Biochemist: The target is the bacterial ribonuclease P protein component: MAGTGRFTKSDKLLSRAQFDAVFARKQSVGDRRLTLFFAPNQAGQPRLGLVVSTAFGNAVKRNLFKRRLREIFRRHRALLGAVDVIAMPARHGEARSAGHAELEQSWLALCVKASARGSN

The starting nanobody, numbered sequentially along its chain, is: EVQLLESGGGLVQPGGSLRLSCAASGRISSFIFMAWFRQAPGKERELVSEIISGSFTNYADSVKGRFTISRDNSKNTLYLQMNSLKPEDTAVYYCNAARYIRGDLRDYWGQGTLVTVSS

Backbone model:
């Protein structure tokens, strides 16, 4: 039980190359609130990238979404292996109206789906 | 630089079918989203259907079971098969694609093709 709540720079996708590598794997899961893209990594720990377009909302709404997803990631880090995950609001459905609890529920369900798909 | 060109719109009677095509100038396998949107007169543009890279298709509730989105990578073309058309489906239909470039999600839009469903 590695219960550290620490979140470091190494927990984040920071470079364009890292984002490009995840998208190039063409592996995704989604529901009415979230879309997740994922790829295996060599870092030995999960990492999170966030992409929120201006079509989602103003800067306040976009930053709130990002903040919520970072907290959800930190809290449930143990559900993930050595994968890079890019999270985005779903372009269809309820992403704009989703609160923290709804986003967390989506995250948990989608992580289960991603694991069940095998070679993700 | 990416260009999307829709075709296949027209006038059709209720209950009829149409197949829309969207030819892309770039490789469609490079897009993480490809989609059809529509806009009826006086209404906001709405998502009709989308393909998300990796596994998903999504449909608006109003078209589910009647419309089918698909793509053919060898022809670099996105399709929308529309069956059991209703007057409510009358709209300009737009092809949309998006890819991740330079830290941003970049959208591309076609000029639209008109679909009219009228008795």
């Amino acid at each position: 039980m590695a219960g550290t709540g620490r979140f470091t720079k190494s927990d984040k996708l920071l470079s364009r190359a890292q984002f490009d590598a995840v998208f190039a794997r063409k592996q995704s899961v989604g529901d009415r609130r979230l879309t997740l893209f994922f790829a295996p990594n060599q870092a030995g720990q999960p990492r999170l990238g966030l992409v929120v377009s201006t079509a989602f909302g103003n800067a306040v709404k976009r930053n709130l979404f990002k903040r919520r997803l970072r907290e959800i990631f930190r809290r449930h880090r143990a559900l993930l292996g050595a994968v890079d995950v890019i999270a985005m609001p779903a372009r269809h459905g309820e992403a704009r109206s989703a609160g923290h609890a709804e986003l967390e529920q989506s995250w948990l369900a989608l992580c289960v789906k991603a694991s069940a798909r095998g070679s993700n | 630089e990416v260009q999307l060109l829709e075709s296949g719109g027209g006038l059709v009677q209720p209950g009829g079918s149409l197949r829309l095509s969207c030819a892309a100038s770039g490789r469609i396998s490079s897009f993480i989203f490809m989609a059809w949107f529509r806009q009826a007169p006086g209404k906001e543009r709405e998502l009709v259907s989308e393909i998300i890279s990796g596994s998903f298709t999504n449909y608006a509730d109003s078209v589910k079971g009647r419309f089918t989105i698909s793509r053919d990578n060898s022809k670099n073309t996105l399709y929308l098969q529309m069956n059991s058309l209703k007057p409510e489906d009358t709209a300009v239909y737009y092809c949309n694609a998006a890819r991740y470039i330079r830290g941003d999600l970049r959208d591309y839009w076609g000029q639209g093709t008109l679909v009219t469903v009228s008795s």

Structural biologist: Every structure and outcome here is computed; none is measured.

Biochemist: The binder's Phe33 rests against target Phe37, Met88 and Arg91, while its Tyr59 makes no lasting contact. How is binding affected by Phe33→Trp/Tyr59→His?

Structural biologist: Very negatively, the prediction says, and no reliable pose emerges. Tryptophan may be too bulky here, though either mutation could be responsible.

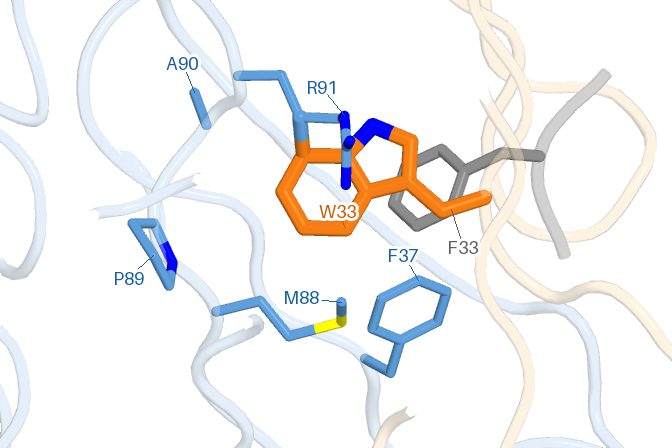
Phe33→Trp near target Phe37, Met88 and Arg91, with the old side chain gray, the new orange and target residues blue. Throughout, dashed lines are the polar contacts of just the one model drawn; a bond that most other predictions lack is treated as absent in the text.

Biochemist: Binder Ile52 sits on target Thr35 and Phe37, and binder Ser55 grazes target Ser28 and Arg117. Does Ile52→Val/Ser55→Gly improve binding?

Structural biologist: Yes, predicted binding improves, making this the reference, the best design so far and the base for further mutations. Val52 keeps target Phe37, Gly55 has no stable partner, and binder Phe56 picks up target Thr35. Smaller residues may let the CDR2 loop settle more comfortably.

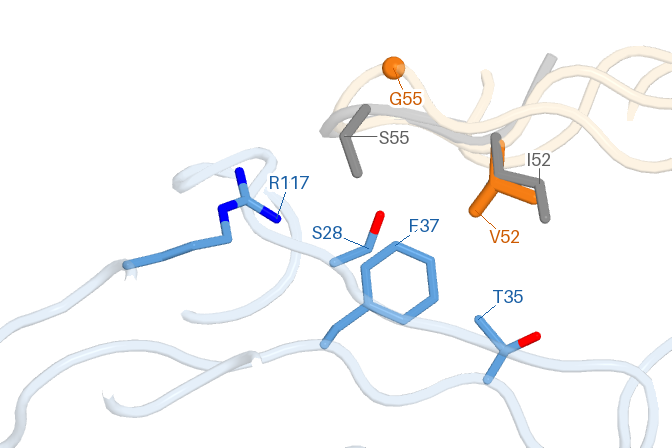
Ile52→Val/Ser55→Gly with target Ser28, Thr35, Phe37 and Arg117.

Biochemist: Binder Ser29 and Arg102 brush target Lys26 and Arg16 respectively, and binder Asp107 forms a salt bridge with target Arg91. Is binding enhanced by Ser29→Phe/Arg102→Lys/Asp107→Leu?

Structural biologist: No, it is predicted to be greatly diminished, and the mutant's placement is uncertain. Leucine cannot pair with a positive charge, so I suspect the lost salt bridge.

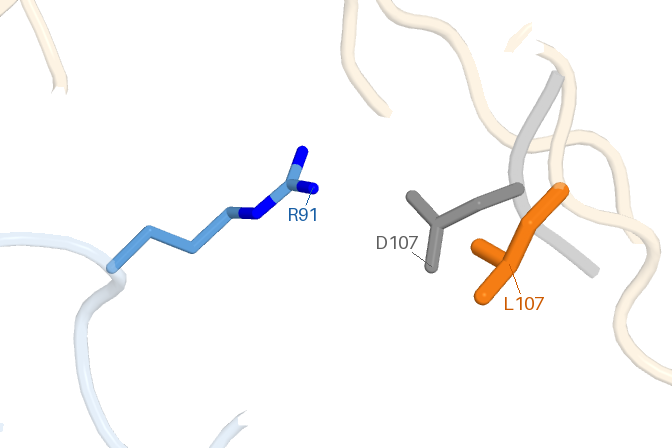
Asp107→Leu, overlaid on the earlier pose, beside target Arg91.

Biochemist: Binder Ser53 hydrogen-bonds through its backbone to target Ser28, and neighboring Gly54 skims target Lys26, Ser28 and Arg117. Would Ser53→Asp/Gly54→Asp bind more weakly than the reference, or more strongly?

Structural biologist: Much more weakly, by prediction. Asp53 forms a salt bridge with target Lys26, and Asp54 touches that lysine and hydrogen-bonds to target Ser28, but binder Phe56 loses target Ser28 and Thr35. Adjacent carboxylates may cost more in repulsion and lost hydration than they repay.

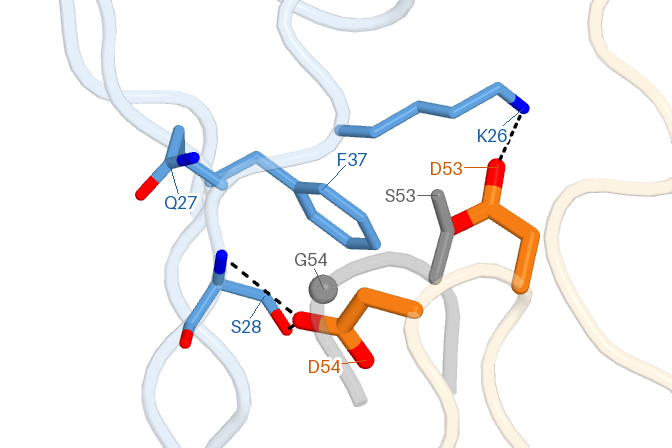
Ser53→Asp/Gly54→Asp with target Lys26, Gln27, Ser28 and Phe37.

Biochemist: Binder Phe33 now lies against target Met88 and Arg91, and binder Asp107 pairs with that arginine. Is Phe33→Leu/Asp107→Glu an upgrade?

Structural biologist: No, more of a predicted sidegrade, so the reference stays. Leu33 keeps both contacts, and Glu107 retains the salt bridge while hydrogen-bonding to target Ser53. Binder Phe56 loses its packing, perhaps offsetting any gain.

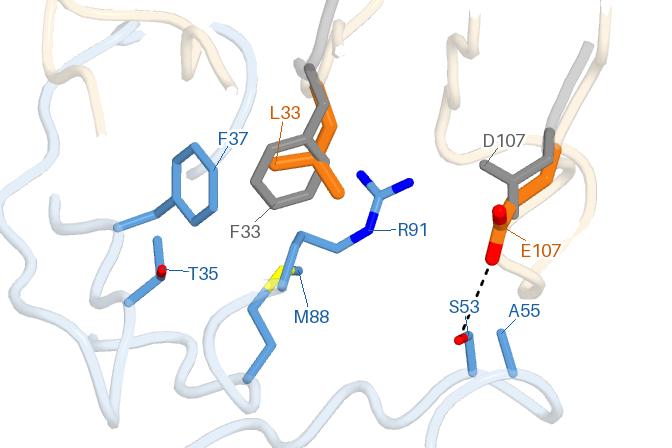
Phe33→Leu/Asp107→Glu with target Ser53, Met88 and Arg91.

Biochemist: With binder Phe33 still on target Met88 and Arg91, and binder Arg102 just reaching target Arg16, how would Phe33→Thr/Arg102→Gly change engagement?

Structural biologist: It strengthens modelled engagement and becomes the reference. Thr33 only grazes the old partners, and Gly102 has no lasting contact. However, binder Glu50 gains a hydrogen bond to the backbone of target Arg91, binder Val52 reaches target Thr35, and binder Phe56 shifts to target Asp31. The benefit may come from this resettling.

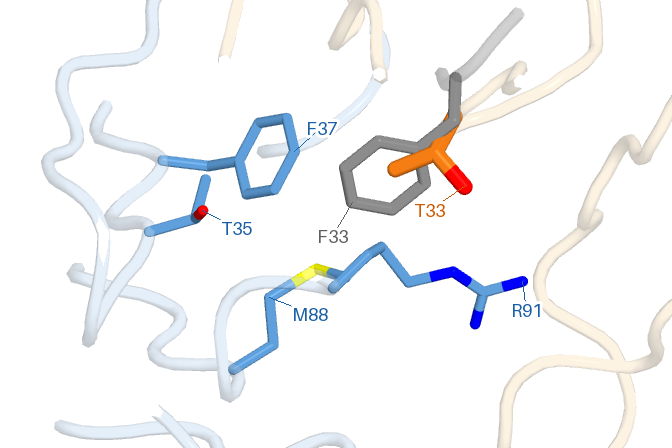
Phe33→Thr with target Thr35, Phe37, Met88 and Arg91.

Biochemist: Binder Val52 contacts target Thr35 and Phe37; binder Tyr100 covers target Phe19, Phe23 and Val51; binder Asp107 bonds to target Ser53 and Arg91. How is binding affected by Val52→Tyr/Tyr100→Val/Asp107→Tyr?

Structural biologist: Negatively, with a large computed loss. Tyr52 adds a hydrogen bond to target Thr35, but Val100 retains only target Phe23, and Tyr107 meets target Arg91 without a countercharge. Binder Glu50 also loses contacts with that arginine. The losses probably outweigh the new bond.

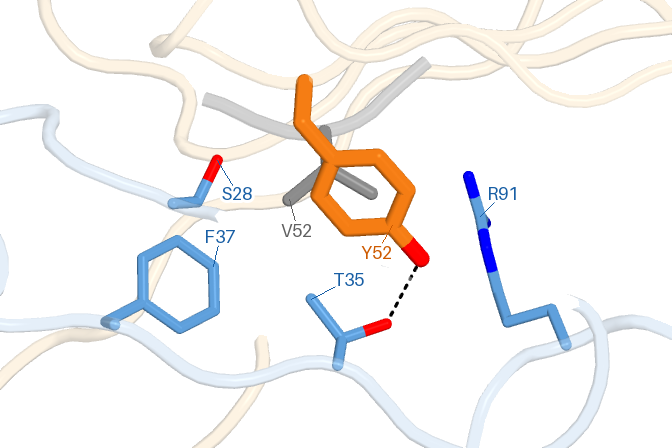
Val52→Tyr with target Ser28, Thr35, Phe37 and Arg91.

Biochemist: Tyr100→Phe/Asp107→Ile alters the same binder residues, one on that hydrophobic patch and one bonded to target Ser53 and Arg91. Does it improve on the reference?

Structural biologist: No, predicted binding declines sharply, with no trustworthy arrangement of the complex. Phenylalanine preserves the ring, so the missing charge is my likelier explanation, although the tyrosine hydroxyl could matter too.

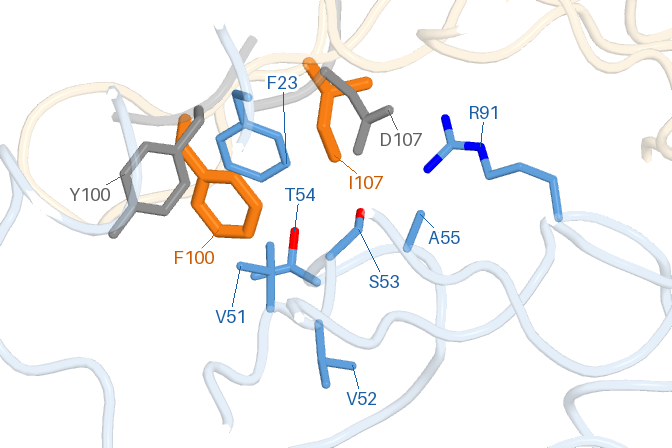
Tyr100→Phe/Asp107→Ile, overlaid on the earlier pose, with target Phe23, Val51, Ser53 and Arg91.

Biochemist: Binder Phe56 lies on target Gly30 and Asp31, while binder Asp104 lightly touches target Val51, Val52 and Lys66. Is binding enhanced by Phe56→His/Asp104→Arg?

Structural biologist: No, it is essentially unaltered in the model, and neither mutation is kept. His56 rests on target Gly30 and Thr35, and Arg104 finds no steady partner. One ring apparently substitutes for another, and position 104 seems peripheral.

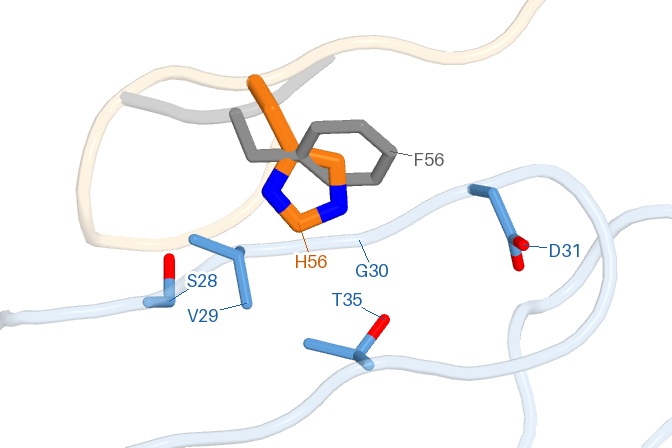
Phe56→His with target Gly30, Asp31 and Thr35.

Biochemist: Take binder Phe56 again, on target Gly30 and Asp31, plus binder Gly103, grazing target Leu50, and binder Asp107, holding target Ser53 and Arg91. Would Phe56→Arg/Gly103→Tyr/Asp107→Gly make binding weaker or stronger?

Structural biologist: Far weaker is the expectation. The model cannot place this mutant reliably, so contacts offer no explanation, but removing the carboxylate at 107 is again a plausible cause.

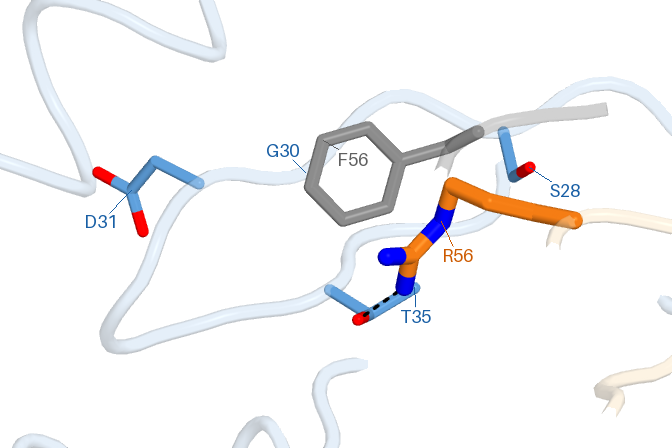
Phe56→Arg with target Ser28, Gly30, Asp31 and Thr35.

Biochemist: Binder Gly54 skims target Lys26 and Ser28, binder Phe56 covers target Gly30 and Asp31, and binder Leu105 meets target Val51, Ser53 and Met88. Is Gly54→Asp/Phe56→Arg/Leu105→Trp an upgrade?

Structural biologist: Yes, a predicted upgrade, and the new reference. Asp54 and Arg56 both hydrogen-bond to target Ser28, and lean on target Lys26 and Val29 respectively. Trp105 spans target Phe23, Val51 and Met88, where its broad ring plausibly buries more hydrophobic surface. No single mutation can take the credit, but Asp54 and Arg56 are evidently tolerated in this company.

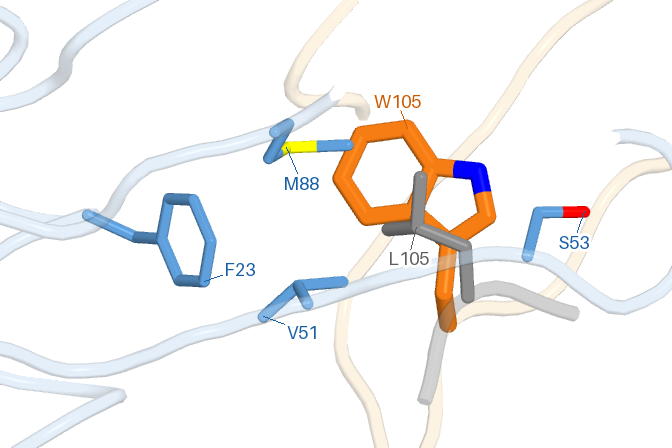
Leu105→Trp with target Phe23, Val51, Ser53 and Met88.

Biochemist: Binder Ser29 has only a glancing contact with target Lys26, and binder Asp107 still pairs with target Arg91. How would Ser29→Glu/Asp107→Trp change engagement?

Structural biologist: It greatly weakens predicted engagement, leaving the pose unresolved. Tryptophan puts uncharged bulk beside the arginine, and an acid at binder position 29 apparently cannot compensate.

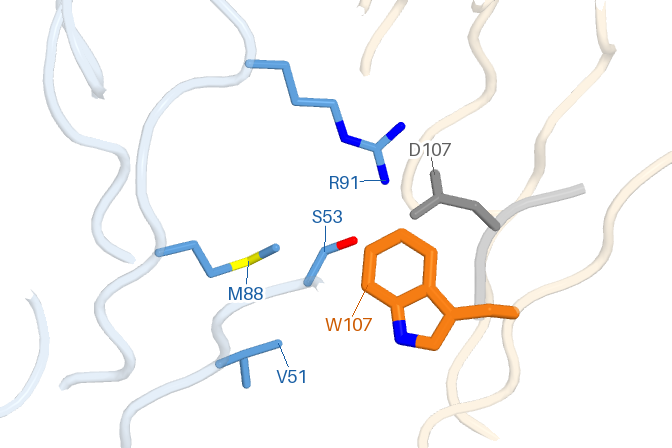
Asp107→Trp with target Val51, Ser53, Met88 and Arg91.

Biochemist: Binder Arg56 hydrogen-bonds to target Ser28 and lies along Val29, while binder Gly103 brushes target Arg16. How is binding affected by Arg56→Gln/Gly103→Arg?

Structural biologist: Negatively, by a wide computed margin. Gln56 bonds to the backbone of target Ser28 but loses the valine. Arg103 bonds to the backbone of target Leu14 and presses against target Arg16. Lost packing, neighboring positive charges or lost glycine flexibility could each contribute.

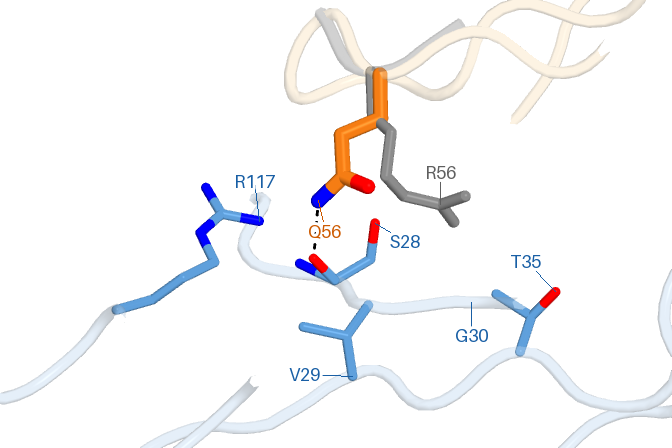
Arg56→Gln with target Ser28, Val29 and Arg117.

Biochemist: Binder Tyr59 just reaches target His92, and binder Asp107 has its salt bridge to target Arg91. Compared with the reference, does Tyr59→Phe/Asp107→Leu improve binding?

Structural biologist: No, modelled binding declines steeply, and no dependable pose is found. Removing a hydroxyl at the edge of the interface seems mild, so suspicion falls on the lost acid.

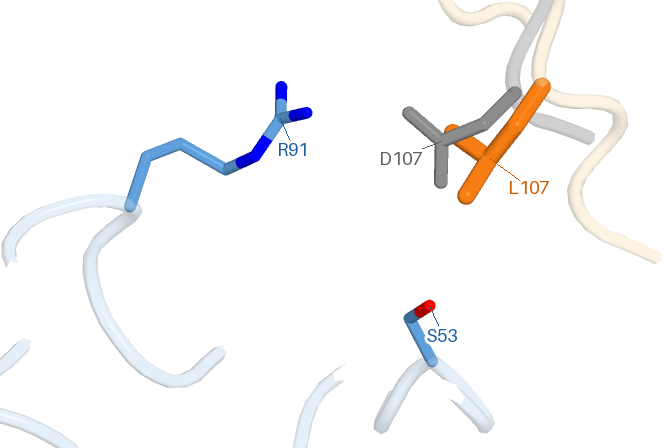
Asp107→Leu, overlaid on the earlier pose, with target Ser53 and Arg91.

Biochemist: Binder Ser53 touches target Lys26, while binder Asn96 and Asp107 hold target Arg91 by a hydrogen bond and a salt bridge. Is binding enhanced by Ser53→Phe/Asn96→Ser/Asp107→Glu?

Structural biologist: No, predicted binding is essentially unaltered, and the reference stands. Phe53 reaches target Phe23, Lys26 and Phe37, but binder Val52 loses that last contact. Ser96 keeps the hydrogen bond. Glu107 bonds to target Ser53 without the salt bridge, so nearby negative charge may suffice, or the new packing may compensate.

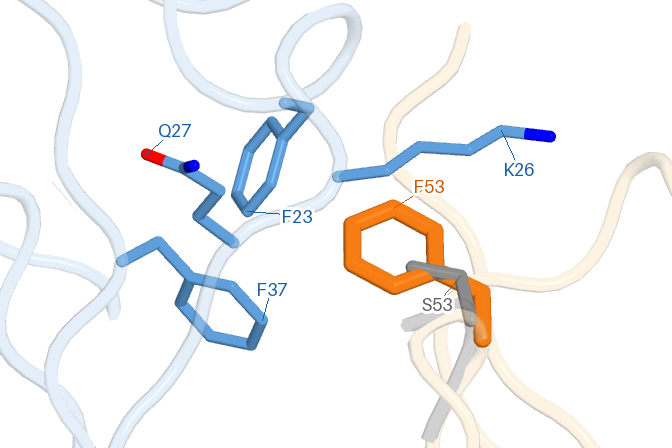
Binder Ser53→Phe with target Phe23, Lys26, Gln27 and Phe37.

Biochemist: Binder Ile32 sits against target Phe23 and Phe37, binder Tyr100 covers target Phe19, Phe23 and Val51, and binder Gly102 grazes target Arg16. Would Ile32→Leu/Tyr100→Leu/Gly102→Leu make binding weaker or stronger?

Structural biologist: Much weaker, the model suggests. Leu32 loses target Phe37, Leu100 loses target Phe19, and Leu102 gains nothing. This aromatic surface seems to require particular shapes as well as hydrophobicity.

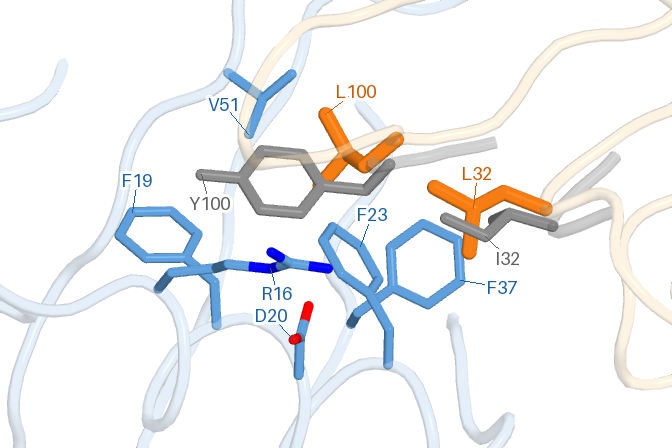
Ile32→Leu/Tyr100→Leu with target Phe19, Phe23, Phe37 and Val51.

Biochemist: Binder Arg56 engages target Ser28 and Val29, and binder Asp107 pairs with target Arg91. Is Arg56→Lys/Asp107→Asn an upgrade?

Structural biologist: No, a large predicted downgrade. Lys56 bonds to the backbone of target Ser28 but brings its charge near target Arg117. Asn107 offers target Arg91 a hydrogen bond in place of the salt bridge. Both mutations look conservative, yet both probably worsen the electrostatics.

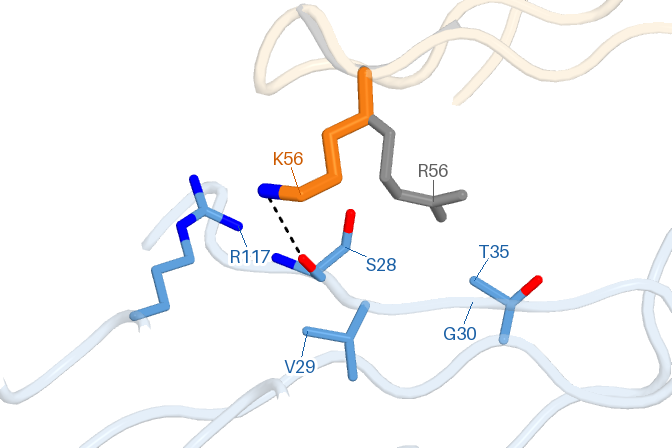
Arg56→Lys with target Ser28, Val29 and Arg117.

Biochemist: With binder Tyr100 on target Phe19, Phe23 and Val51, and binder Gly103 skimming target Arg16, how would Tyr100→Pro/Gly103→His change engagement?

Structural biologist: It weakens computed engagement severely. Pro100 keeps only target Phe23, although His103 reaches target Phe19. Proline covers less surface and restricts the backbone, which may distort the CDR3 loop.

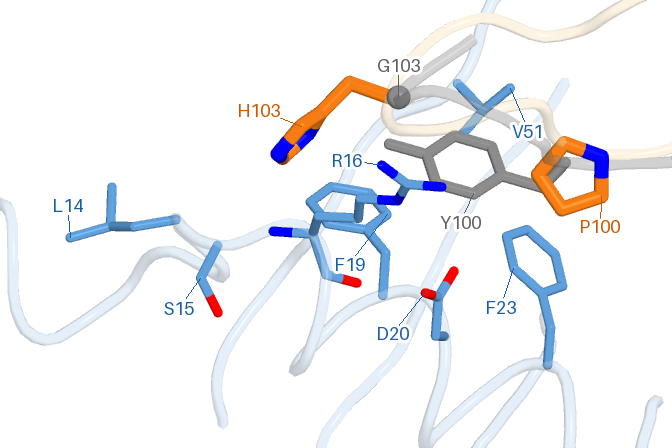
Tyr100→Pro/Gly103→His with target Arg16, Phe19, Phe23 and Val51.

Biochemist: Binder Thr33 and Gly102 lightly touch target Arg91 and Arg16 respectively, and binder Ser53 rests on target Lys26. How is binding affected by Thr33→Leu/Ser53→Asn/Gly102→Arg?

Structural biologist: Positively, in the prediction, and all three are kept. Leu33 packs against target Arg91, and Asn53 keeps the lysine contact while hydrogen-bonding to the backbone of target Phe23. Arg102 only brushes target Arg16. Binder Glu50 gains a salt bridge to target Arg91, and binder Tyr100 trades target Val51 for Arg16. A fuller enclosure of Arg91 and the new backbone bond may together explain the gain.

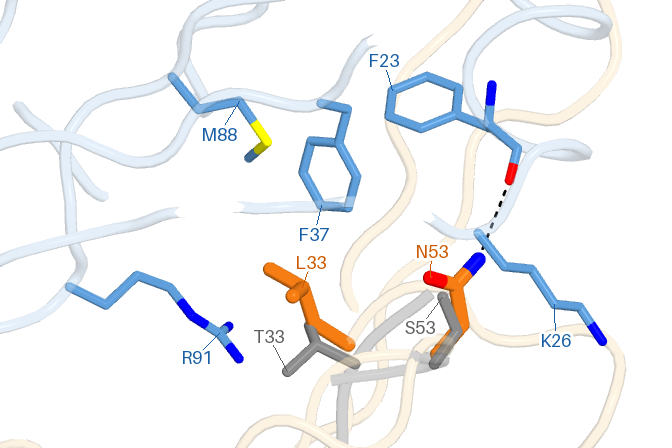
Thr33→Leu/Ser53→Asn with target Phe23, Lys26, Phe37, Met88 and Arg91.

Biochemist: Which design is best overall?

Structural biologist: This last mutant, with a confidently modelled interface and far better predicted binding than the start. Its net mutations are Phe33→Leu/Ile52→Val/Ser53→Asn/Gly54→Asp/Ser55→Gly/Phe56→Arg/Leu105→Trp, giving: EVQLLESGGGLVQPGGSLRLSCAASGRISSFILMAWFRQAPGKERELVSEIVNDGRTNYADSVKGRFTISRDNSKNTLYLQMNSLKPEDTAVYYCNAARYIRGDWRDYWGQGTLVTVSS

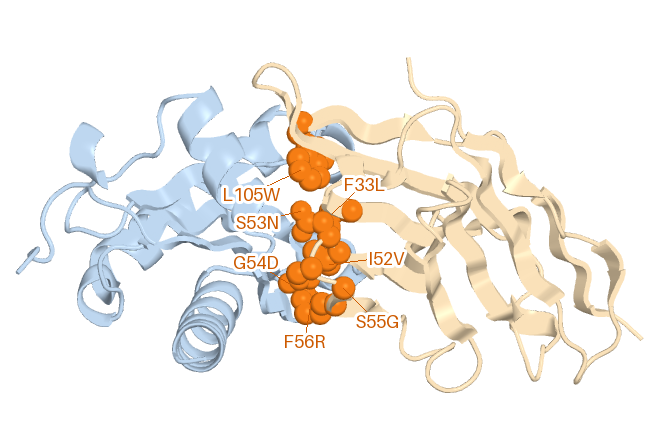
The final complex, with the target pale blue, the binder pale orange and side chains that differ from the start as orange spheres.

Biochemist: What does this target want from a binder?

Structural biologist: First, the predictions favor surrounding target Arg91: binder Glu50 and Asp107 supply negative charge, Asn96 a hydrogen bond, and binder Leu33, Phe37 and Leu47 packing. Every mutant without an acid at 107 fares far worse, while those with glutamate hold level, though that position never changes alone.

Second, they favor broad, well-fitted hydrophobic side chains around target Phe23. Binder Ile32, Tyr100 and Trp105 all touch it, extending respectively to target Phe37, Phe19 and Met88.

Third, they favor a CDR2 with compact Val52 and Gly55, plus polar Asn53, Asp54 and Arg56 to hydrogen-bond with the target's Phe23 backbone and Ser28. In the final model, binder Asp54 and Asp61 also pair with target Arg117 and Arg32.

The predictions argue against neutralizing binder position 107 or removing the aromatic ring at 100. More tentatively, since each appears in just one combination, they disfavor tryptophan at 33, adjacent aspartates at 53 and 54, and lysine or glutamine at 56.